Target, an HPt (histidine-containing phosphotransfer) domain-containing protein from Ruminobacter: MITDIVNIKYVNEFVSIAGKGPICEGIDMFLNSVEDYLGNCMSYFNKNGFEEAGKELHKIKGAASSIGLTRVSSKAKEIELELLKERDSYALNSRIIELREDILADTKELRNFVMTLSGM
Parent at the outset, a 63-residue minibinder: MKSERVKRLLRRAAGDSPELLLILFNYASNSSDADAEELLREVIEYPGSPEEKLKYAREELSQ

A model of the two together, with the target as the first chain:
């Protein structure tokens, strides 16, 4: 359901204030930044730097929230909290990889939604 | 949801910076109108370029 993926009300309100341009630019900035955040997260995780890995996920959480990616933001938060509880876990590695796939899928949904909005 | 005053302040504070606009809008959406107005006025009055305002806003909004 798109309402689980995208904060519809938030995005509608933002577009009503600023048009589609700024949110589209925000999506592009997010995608460019998130590869670095995920790469750093995995690097820290593999070295047992769980606090540092969590800070990278915190960046993803904040950035996703700012463009209305509700599911991505929630999953980043969940993994961040689990990193605080676990030392070394193959399940967490798998969940970080899954987050990357969700980011790609959910940004496509957000773009499609923004494209359907009327006016400016 | 947001008052017209908050919307006007948001546009003034962010200018033509999409990144600043997104950060400030996100804060405003998760805050009362009073708290939003307070930060937005601080950003408007903060001296400097949009990049300097962005740095200030990020610092104020981070833990």
């Amino acid at each position: 359901m798109i309402t689980d993926i995208v904060n519809i009300k938030y995005v509608n309100e933002f577009v009503s204030i600023a048009g589609k341009g700024p949110i589209c630019e925000g999506i592009d900035m997010f995608l460019n930044s998130v590869e670095d955040y995920l790469g750093n997260c995995m690097s820290y995780f593999n070295k047992n730097g769980f606090e540092e890995a969590g800070k990278e996920l915190h960046k993803i959480k904040g950035a996703a929230s700012s463009i209305g990616l509700t599911r991505v933001s929630s999953k980043a938060k969940e993994i961040e909290l689990e990193l605080l509880k676990e030392r070394d876990s193959y399940a967490l590695n798998s969940r970080i990889i899954e987050l990357r796939e969700d980011i790609l899928a959910d940004t496509k949904e957000l773009r499609n939604f923004v494209m359907t909005l009327s006016g400016m | 949801m947001k008052s017209e005053r908050v919307k006007r302040l948001l546009r003034r504070a962010a200018g033509d910076s999409p990144e600043l606009l997104l950060i400030l809008f996100n804060y405003a959406s998760n805050s009362s109108d009073a708290d939003a107005e307070e930060l937005l006025r601080e950003v408007i009055e903060y001296p400097g370029s949009p990049e300097e305002k962005l740095k200030y806003a990020r610092e104020e909004l981070s833990q």

The binding site lies on target helices. Target F14, I17, A18 and P22 give it a greasy centre, extended by G26, M29 and I67. Polar groups border it: Y10, E13, S16, E25, S65 and S66. The binder covers this surface with its N-terminal loop and first two helices. From helix 1, K7, L10 and R11 lie against target I17. From helix 2, L21, L22 and F25 reach target F14, while N26 hydrogen-bonds to target Y10 and S65. All structures and binding effects described here were computed, not measured.

The first candidate carried L21F, a mutation in helix 2. The parent's leucine touched target F14 and P22. Predicted affinity rose greatly, and F21 entered the parent. The phenylalanine contacted target F14, I17 and A18, giving up P22, and binder R11 gained a hydrogen bond to the backbone of target I17. A larger aromatic surface probably suited this greasy patch, even though N26 lost its hydrogen bonds to target S65.

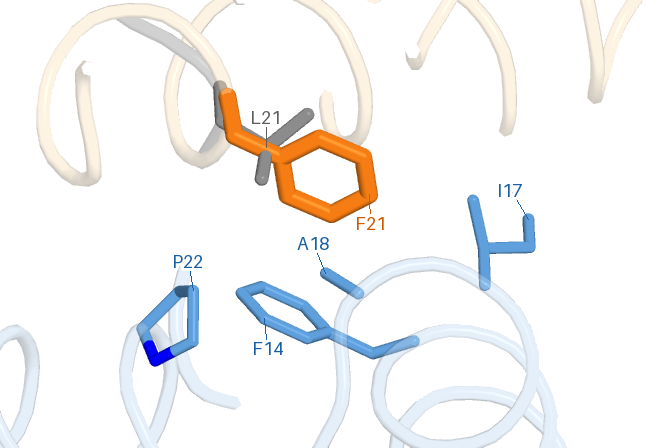
L21F beside target F14, I17, A18 and P22, with the old side chain gray, the new one orange and the target's residues blue. Throughout, dashed lines are the polar contacts of just the one model drawn; the text follows the consensus of the predictions, so the two can differ.

The next candidate combined M1I/L22Y. M1, in the terminal loop, had only marginal contact with target K9 and E13; L22, in helix 2, lay against target F14 and G26. The pair was predicted to be severely deleterious, and the parent stayed unchanged. The complex was not modelled with confidence, so no new contacts can be read. Tyrosine's bulk and polar hydroxyl may have fitted poorly at position 22, but the pairing leaves this unproven.

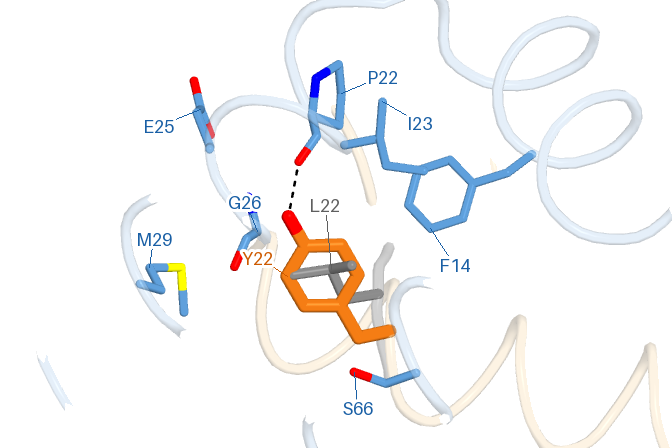
L22Y near target F14, P22, I23, E25, G26, M29 and S66.

L22E/S29N followed, both in helix 2. L22 still touched target F14 and G26, and S29 touched target Y10. Predicted affinity fell sharply, and the parent was kept. E22 hydrogen-bonded to target S66 and lay against F14, S66 and I67, while N29 retained the contact with Y10. A likely reason is the cost of placing a charged side chain against target F14 and I67, which one hydrogen bond need not repay.

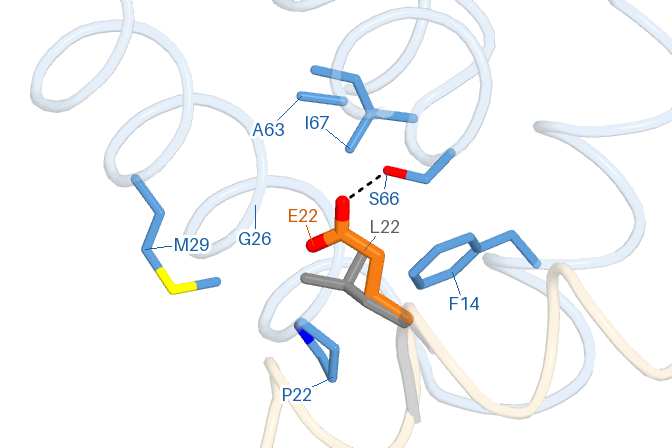
L22E near target F14, P22, G26, M29, A63, S66 and I67.

P18I/N26Q changed two more helix 2 positions. P18 rested on target P22 and E25; N26 hydrogen-bonded to target Y10 and lay against S66. The candidate was predicted to be neutral, so the parent was retained. I18 kept P22 but exchanged E25 for M29, and Q26 hydrogen-bonded to S65 instead of Y10. Contacts were traded rather than clearly gained, which may explain the small net effect.

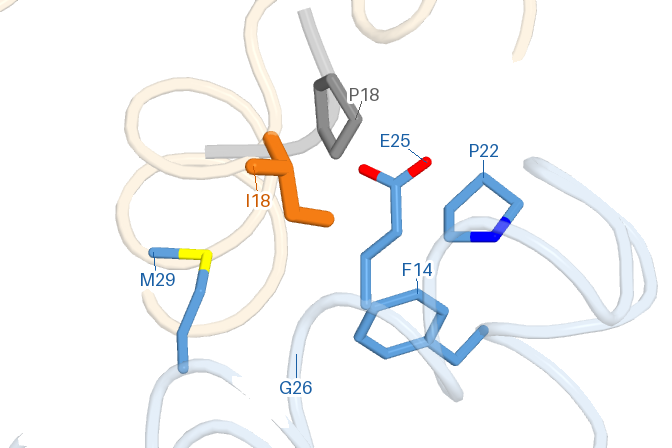
P18I near target F14, P22, E25, G26 and M29.

F21L/A34D came next. F21 contacted target F14, I17 and A18; A34, in helix 3, had no steady contact with the target. The combination was predicted to be highly damaging, and F21 and A34 stayed. L21 returned to target F14 and P22, and N26 recovered its hydrogen bonds to S65, while D34 still made no steady contact. Losing the aromatic surface over I17 and A18 is the likelier cause, since L21F alone had produced a large predicted gain.

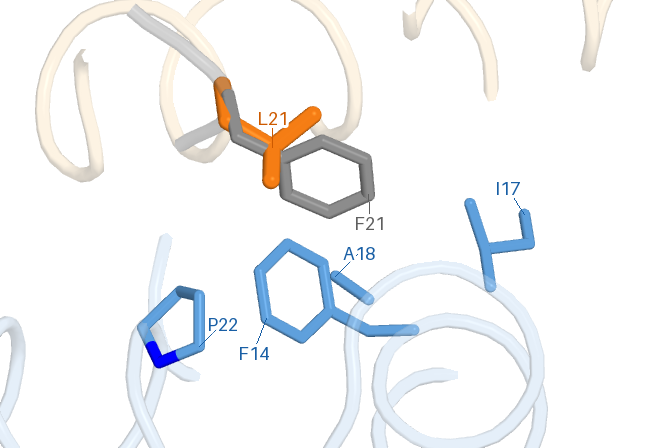
F21L near target F14, I17, A18 and P22.

K7A/R11Y altered helix 1. Both K7 and R11 lay along target I17, and R11 also hydrogen-bonded to that residue's backbone. Predicted affinity dropped steeply, leaving the parent in place. With no reliable model of the complex, the contacts cannot explain the result. The pair removed two long, positively charged side chains, but their separate effects are unknown.

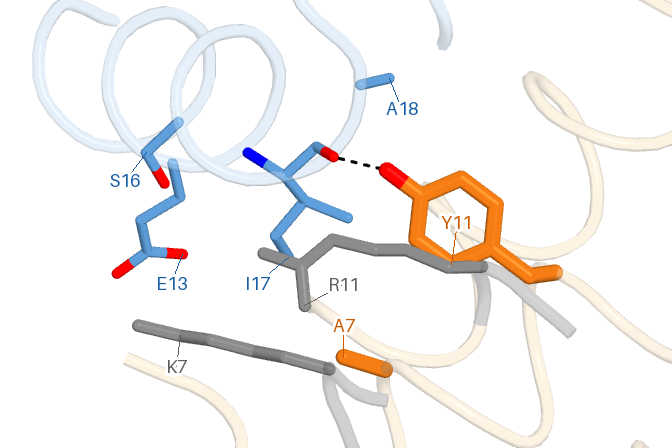
R11Y and K7A near target E13, S16, I17 and A18.

In P18V/S29E, the parent's P18 touched target P22 and E25, and S29 touched target Y10. The pair was predicted to be tolerated, with no clear change, and was not carried forward. V18 preserved both of proline's contacts. E29 kept Y10 but brought a negative charge near target E13, normally an unfavourable pairing. Any such cost may have been offset elsewhere; the contacts cannot settle it.

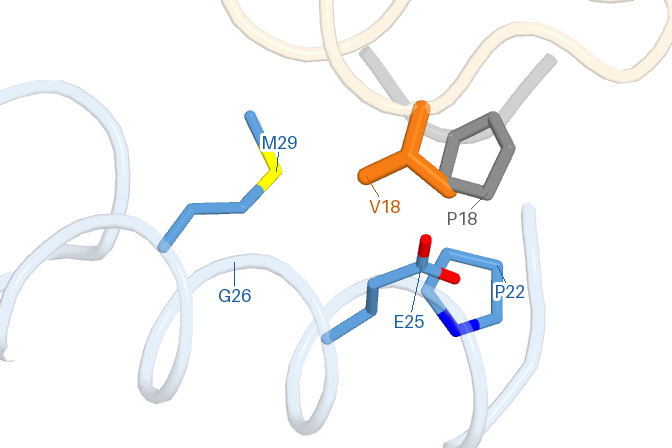
P18V near target P22, E25, G26 and M29.

K7R/F21V joined a helix 1 mutation to one in helix 2. K7 lay against target I17, and F21 against F14, I17 and A18. The candidate was predicted to be advantageous, by a plain margin, and both mutations entered the parent. R7 formed a salt bridge with target E13 and a hydrogen bond to S16 while keeping I17. V21 touched F14, A18 and P22, and binder K2 also gained a salt bridge with E13. Better charge pairing around E13 is a reasonable explanation, though the two mutations were not separated.

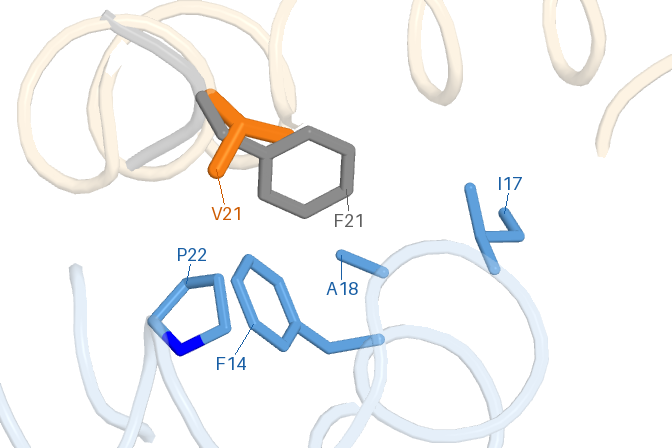
F21V near target F14, I17, A18 and P22.

P18H/E19Q returned to the start of helix 2, where P18 touched target P22 and E25, and E19 touched M29. Predicted affinity was essentially unchanged, and the parent remained. H18 added contact with target G21 and a hydrogen bond to E25; Q19 kept M29. The extra polar contact brought no visible benefit, and the contacts do not show why.

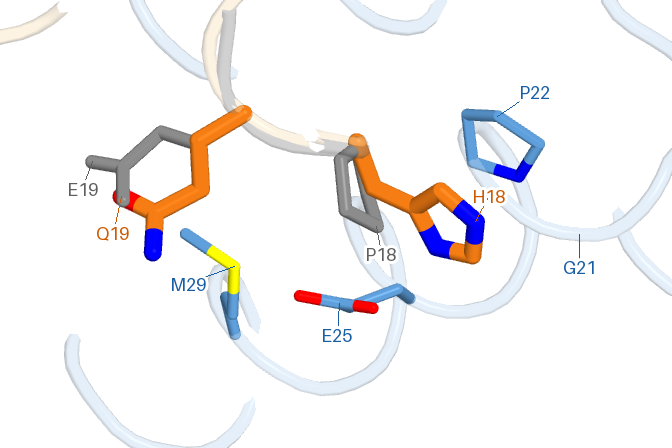
P18H and E19Q near target G21, P22, E25 and M29.

F25M was tried alone. In helix 2, F25 spanned target Y10, E13, F14 and I17. The mutation was predicted to be plainly deleterious, so phenylalanine stayed. M25 reached the same four residues, but binder K2 lost its salt bridge with E13 and N26 its hydrogen bond to Y10. Methionine is greasy but not aromatic, and probably replaced the ring imperfectly.

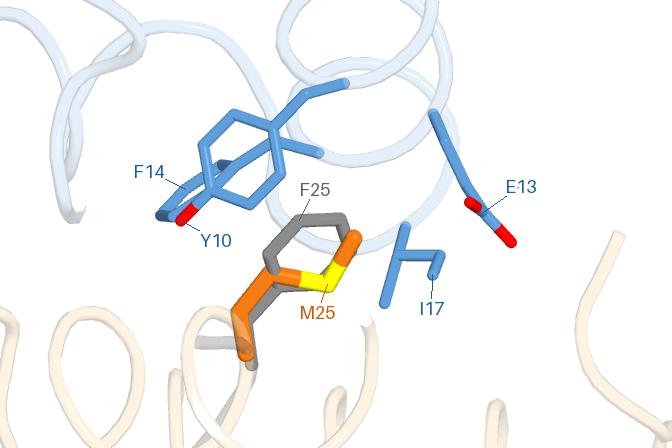
F25M near target Y10, E13, F14 and I17.

P18A/L22I paired two helix 2 mutations. P18 lay on target P22 and E25, while L22 now touched only F14. The pair was predicted to be beneficial, a plain improvement, and A18 and I22 joined the parent. A18 kept both of proline's contacts, and I22 reached target S66 and I67 as well as F14. The wider greasy contact of I22 may have helped, but the gain cannot be assigned to either mutation alone.

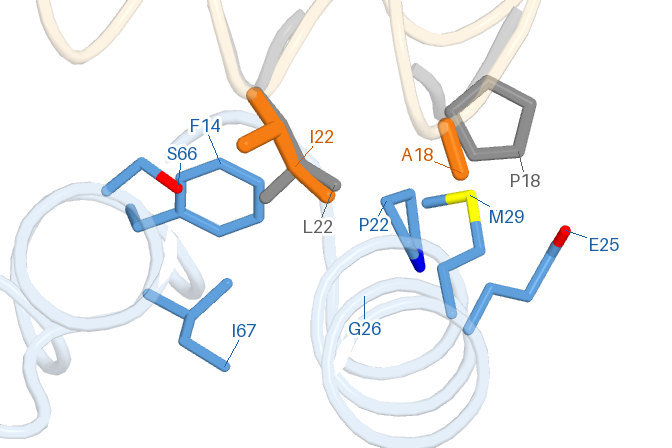
L22I and P18A near target F14, P22, E25, G26, M29, S66 and I67.

With A14M/V21A, changes fell in both main helices. A14 touched target A18; V21 touched F14, A18 and P22. Predicted affinity fell plainly, and the parent was unchanged. M14 still met target A18, but A21 retained only F14, and K2 lost its salt bridge with E13. Alanine's small side chain probably left part of the greasy patch uncovered, although A14M may also have contributed.

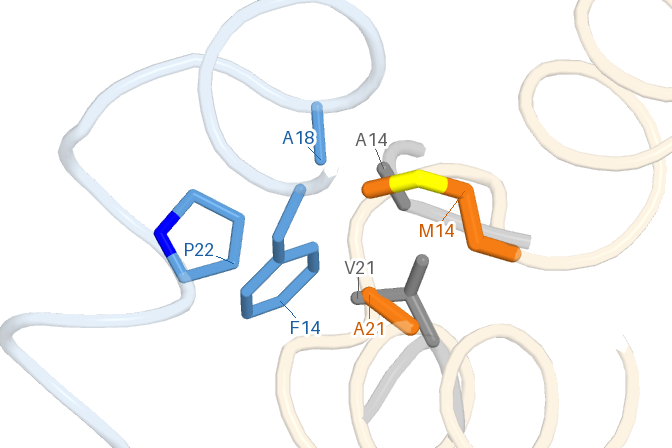
V21A and A14M near target F14, A18 and P22.

L10F was a single mutation in helix 1, where L10 lay against target I17. It was predicted to be severely damaging, and leucine was kept. F10 still touched I17, but K2 lost every listed contact with target E13, including a hydrogen bond from its own backbone. The larger ring may have disturbed the neighbouring loop.

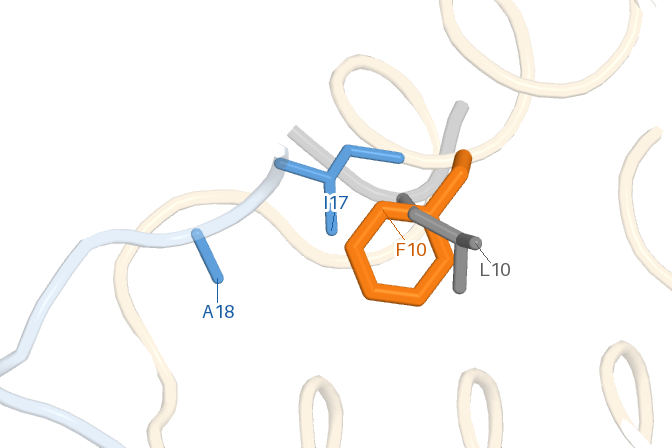
L10F near target I17 and A18.

R7T/F25Q changed both helices. R7 had its salt bridge with target E13, hydrogen bond to S16 and contact with I17; F25 covered Y10, E13, F14 and I17. Predicted affinity fell heavily, and neither mutation was kept. T7 retained only I17 and Q25 only F14. Two new hydrogen bonds from R11 to the backbones of S16 and I17 did not compensate. Lost charge pairing and lost aromatic surface are both plausible causes.

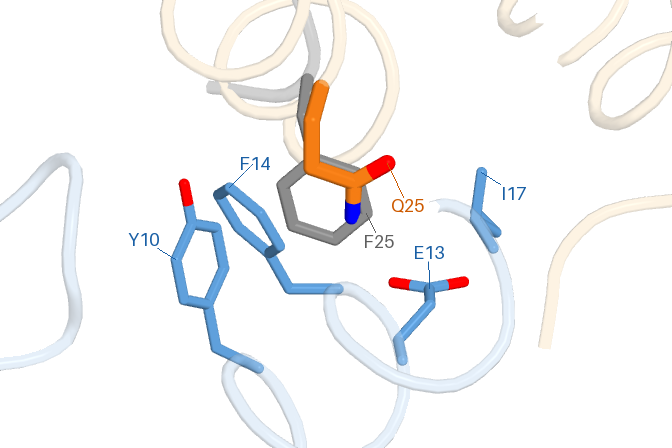
F25Q near target Y10, E13, F14 and I17.

F25M/N26Q began from the same F25 contacts, with N26 hydrogen-bonded to target Y10 and resting on S66. The pair was predicted to be deleterious by a plain margin, and the parent held. M25 again reached all four of phenylalanine's partners, and Q26 moved its hydrogen bond to S65. K2 lost its salt bridge with E13. The loss of the aromatic ring is a likely contributor, since F25M alone had also been unfavourable.

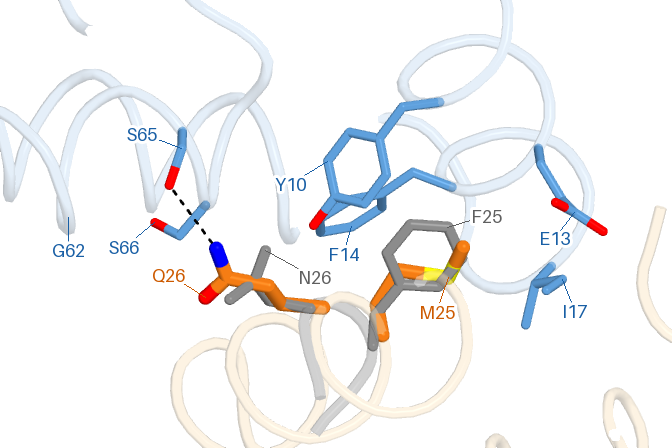
F25M and N26Q near target Y10, E13, F14, I17, G62, S65 and S66.

R7I/F25Y replaced the arginine that paired with target E13 and S16 and lay on I17, together with the phenylalanine across Y10, E13, F14 and I17. Predicted affinity fell by a large margin, and the parent again stood. I7 kept only I17. Y25 kept all four contacts and added hydrogen bonds to E13 and the backbone of Y10. Losing arginine's positive charge beside E13 may have outweighed those additions, but the mutations were not tested apart.

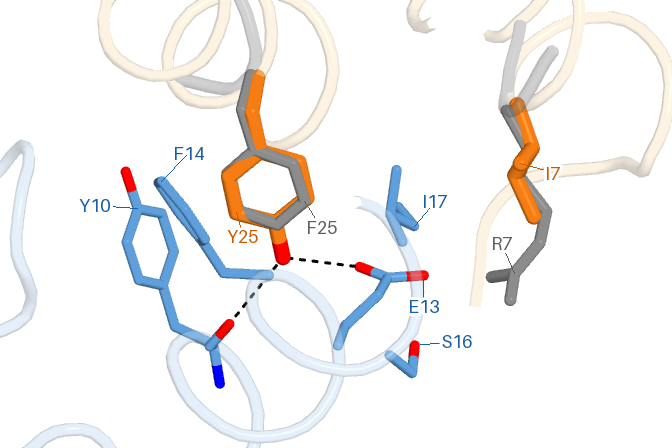
F25Y and R7I near target Y10, E13, F14, S16 and I17.

The best design therefore carries K7R, P18A, L21V and L22I relative to the start, with a much higher predicted affinity: MKSERVRRLLRRAAGDSAELVIILFNYASNSSDADAEELLREVIEYPGSPEEKLKYAREELSQ

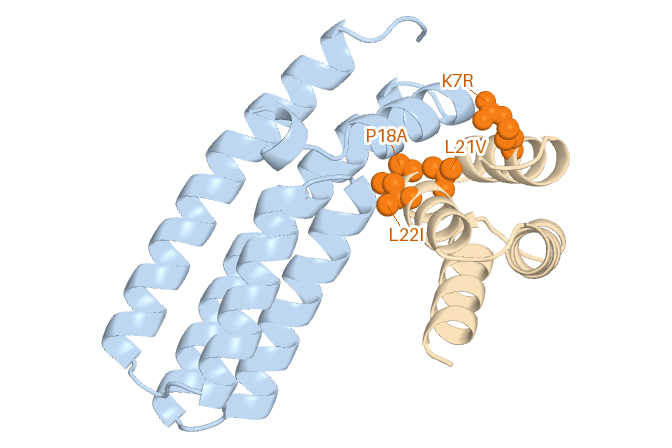
The whole complex, with the target pale blue, the binder pale orange, and the side chains that differ from the start shown as orange spheres.

The predictions favor a greasy core bordered by positive charge. Position 25 carries much of the interface and wants phenylalanine: methionine was worse alone, and glutamine and tyrosine fared badly alongside changes at position 7. Position 10 favors leucine over phenylalanine. Position 21 needs enough greasy surface to cover target F14 and its neighbours. Phenylalanine beat leucine there, valine succeeded together with K7R, and alanine accompanied a loss. At position 22, leucine and isoleucine served well, while tyrosine and glutamate appeared only in poor pairs.

Near target E13, arginine at position 7 is favored, with K2 as a probable partner, though neither contribution was isolated. Position 18 is forgiving: isoleucine, valine and histidine came in neutral pairs, and alanine in a favorable one. Asparagine at position 26 is a sound default, as glutamine gave no gain in either pair. The evidence at positions 14 and 29 is too entangled for a firm rule.

The main things to avoid are charge against the greasy centre, loss of positive charge facing E13, and trust in added hydrogen bonds alone. Several candidates gained such bonds and were still predicted to bind no better, or worse.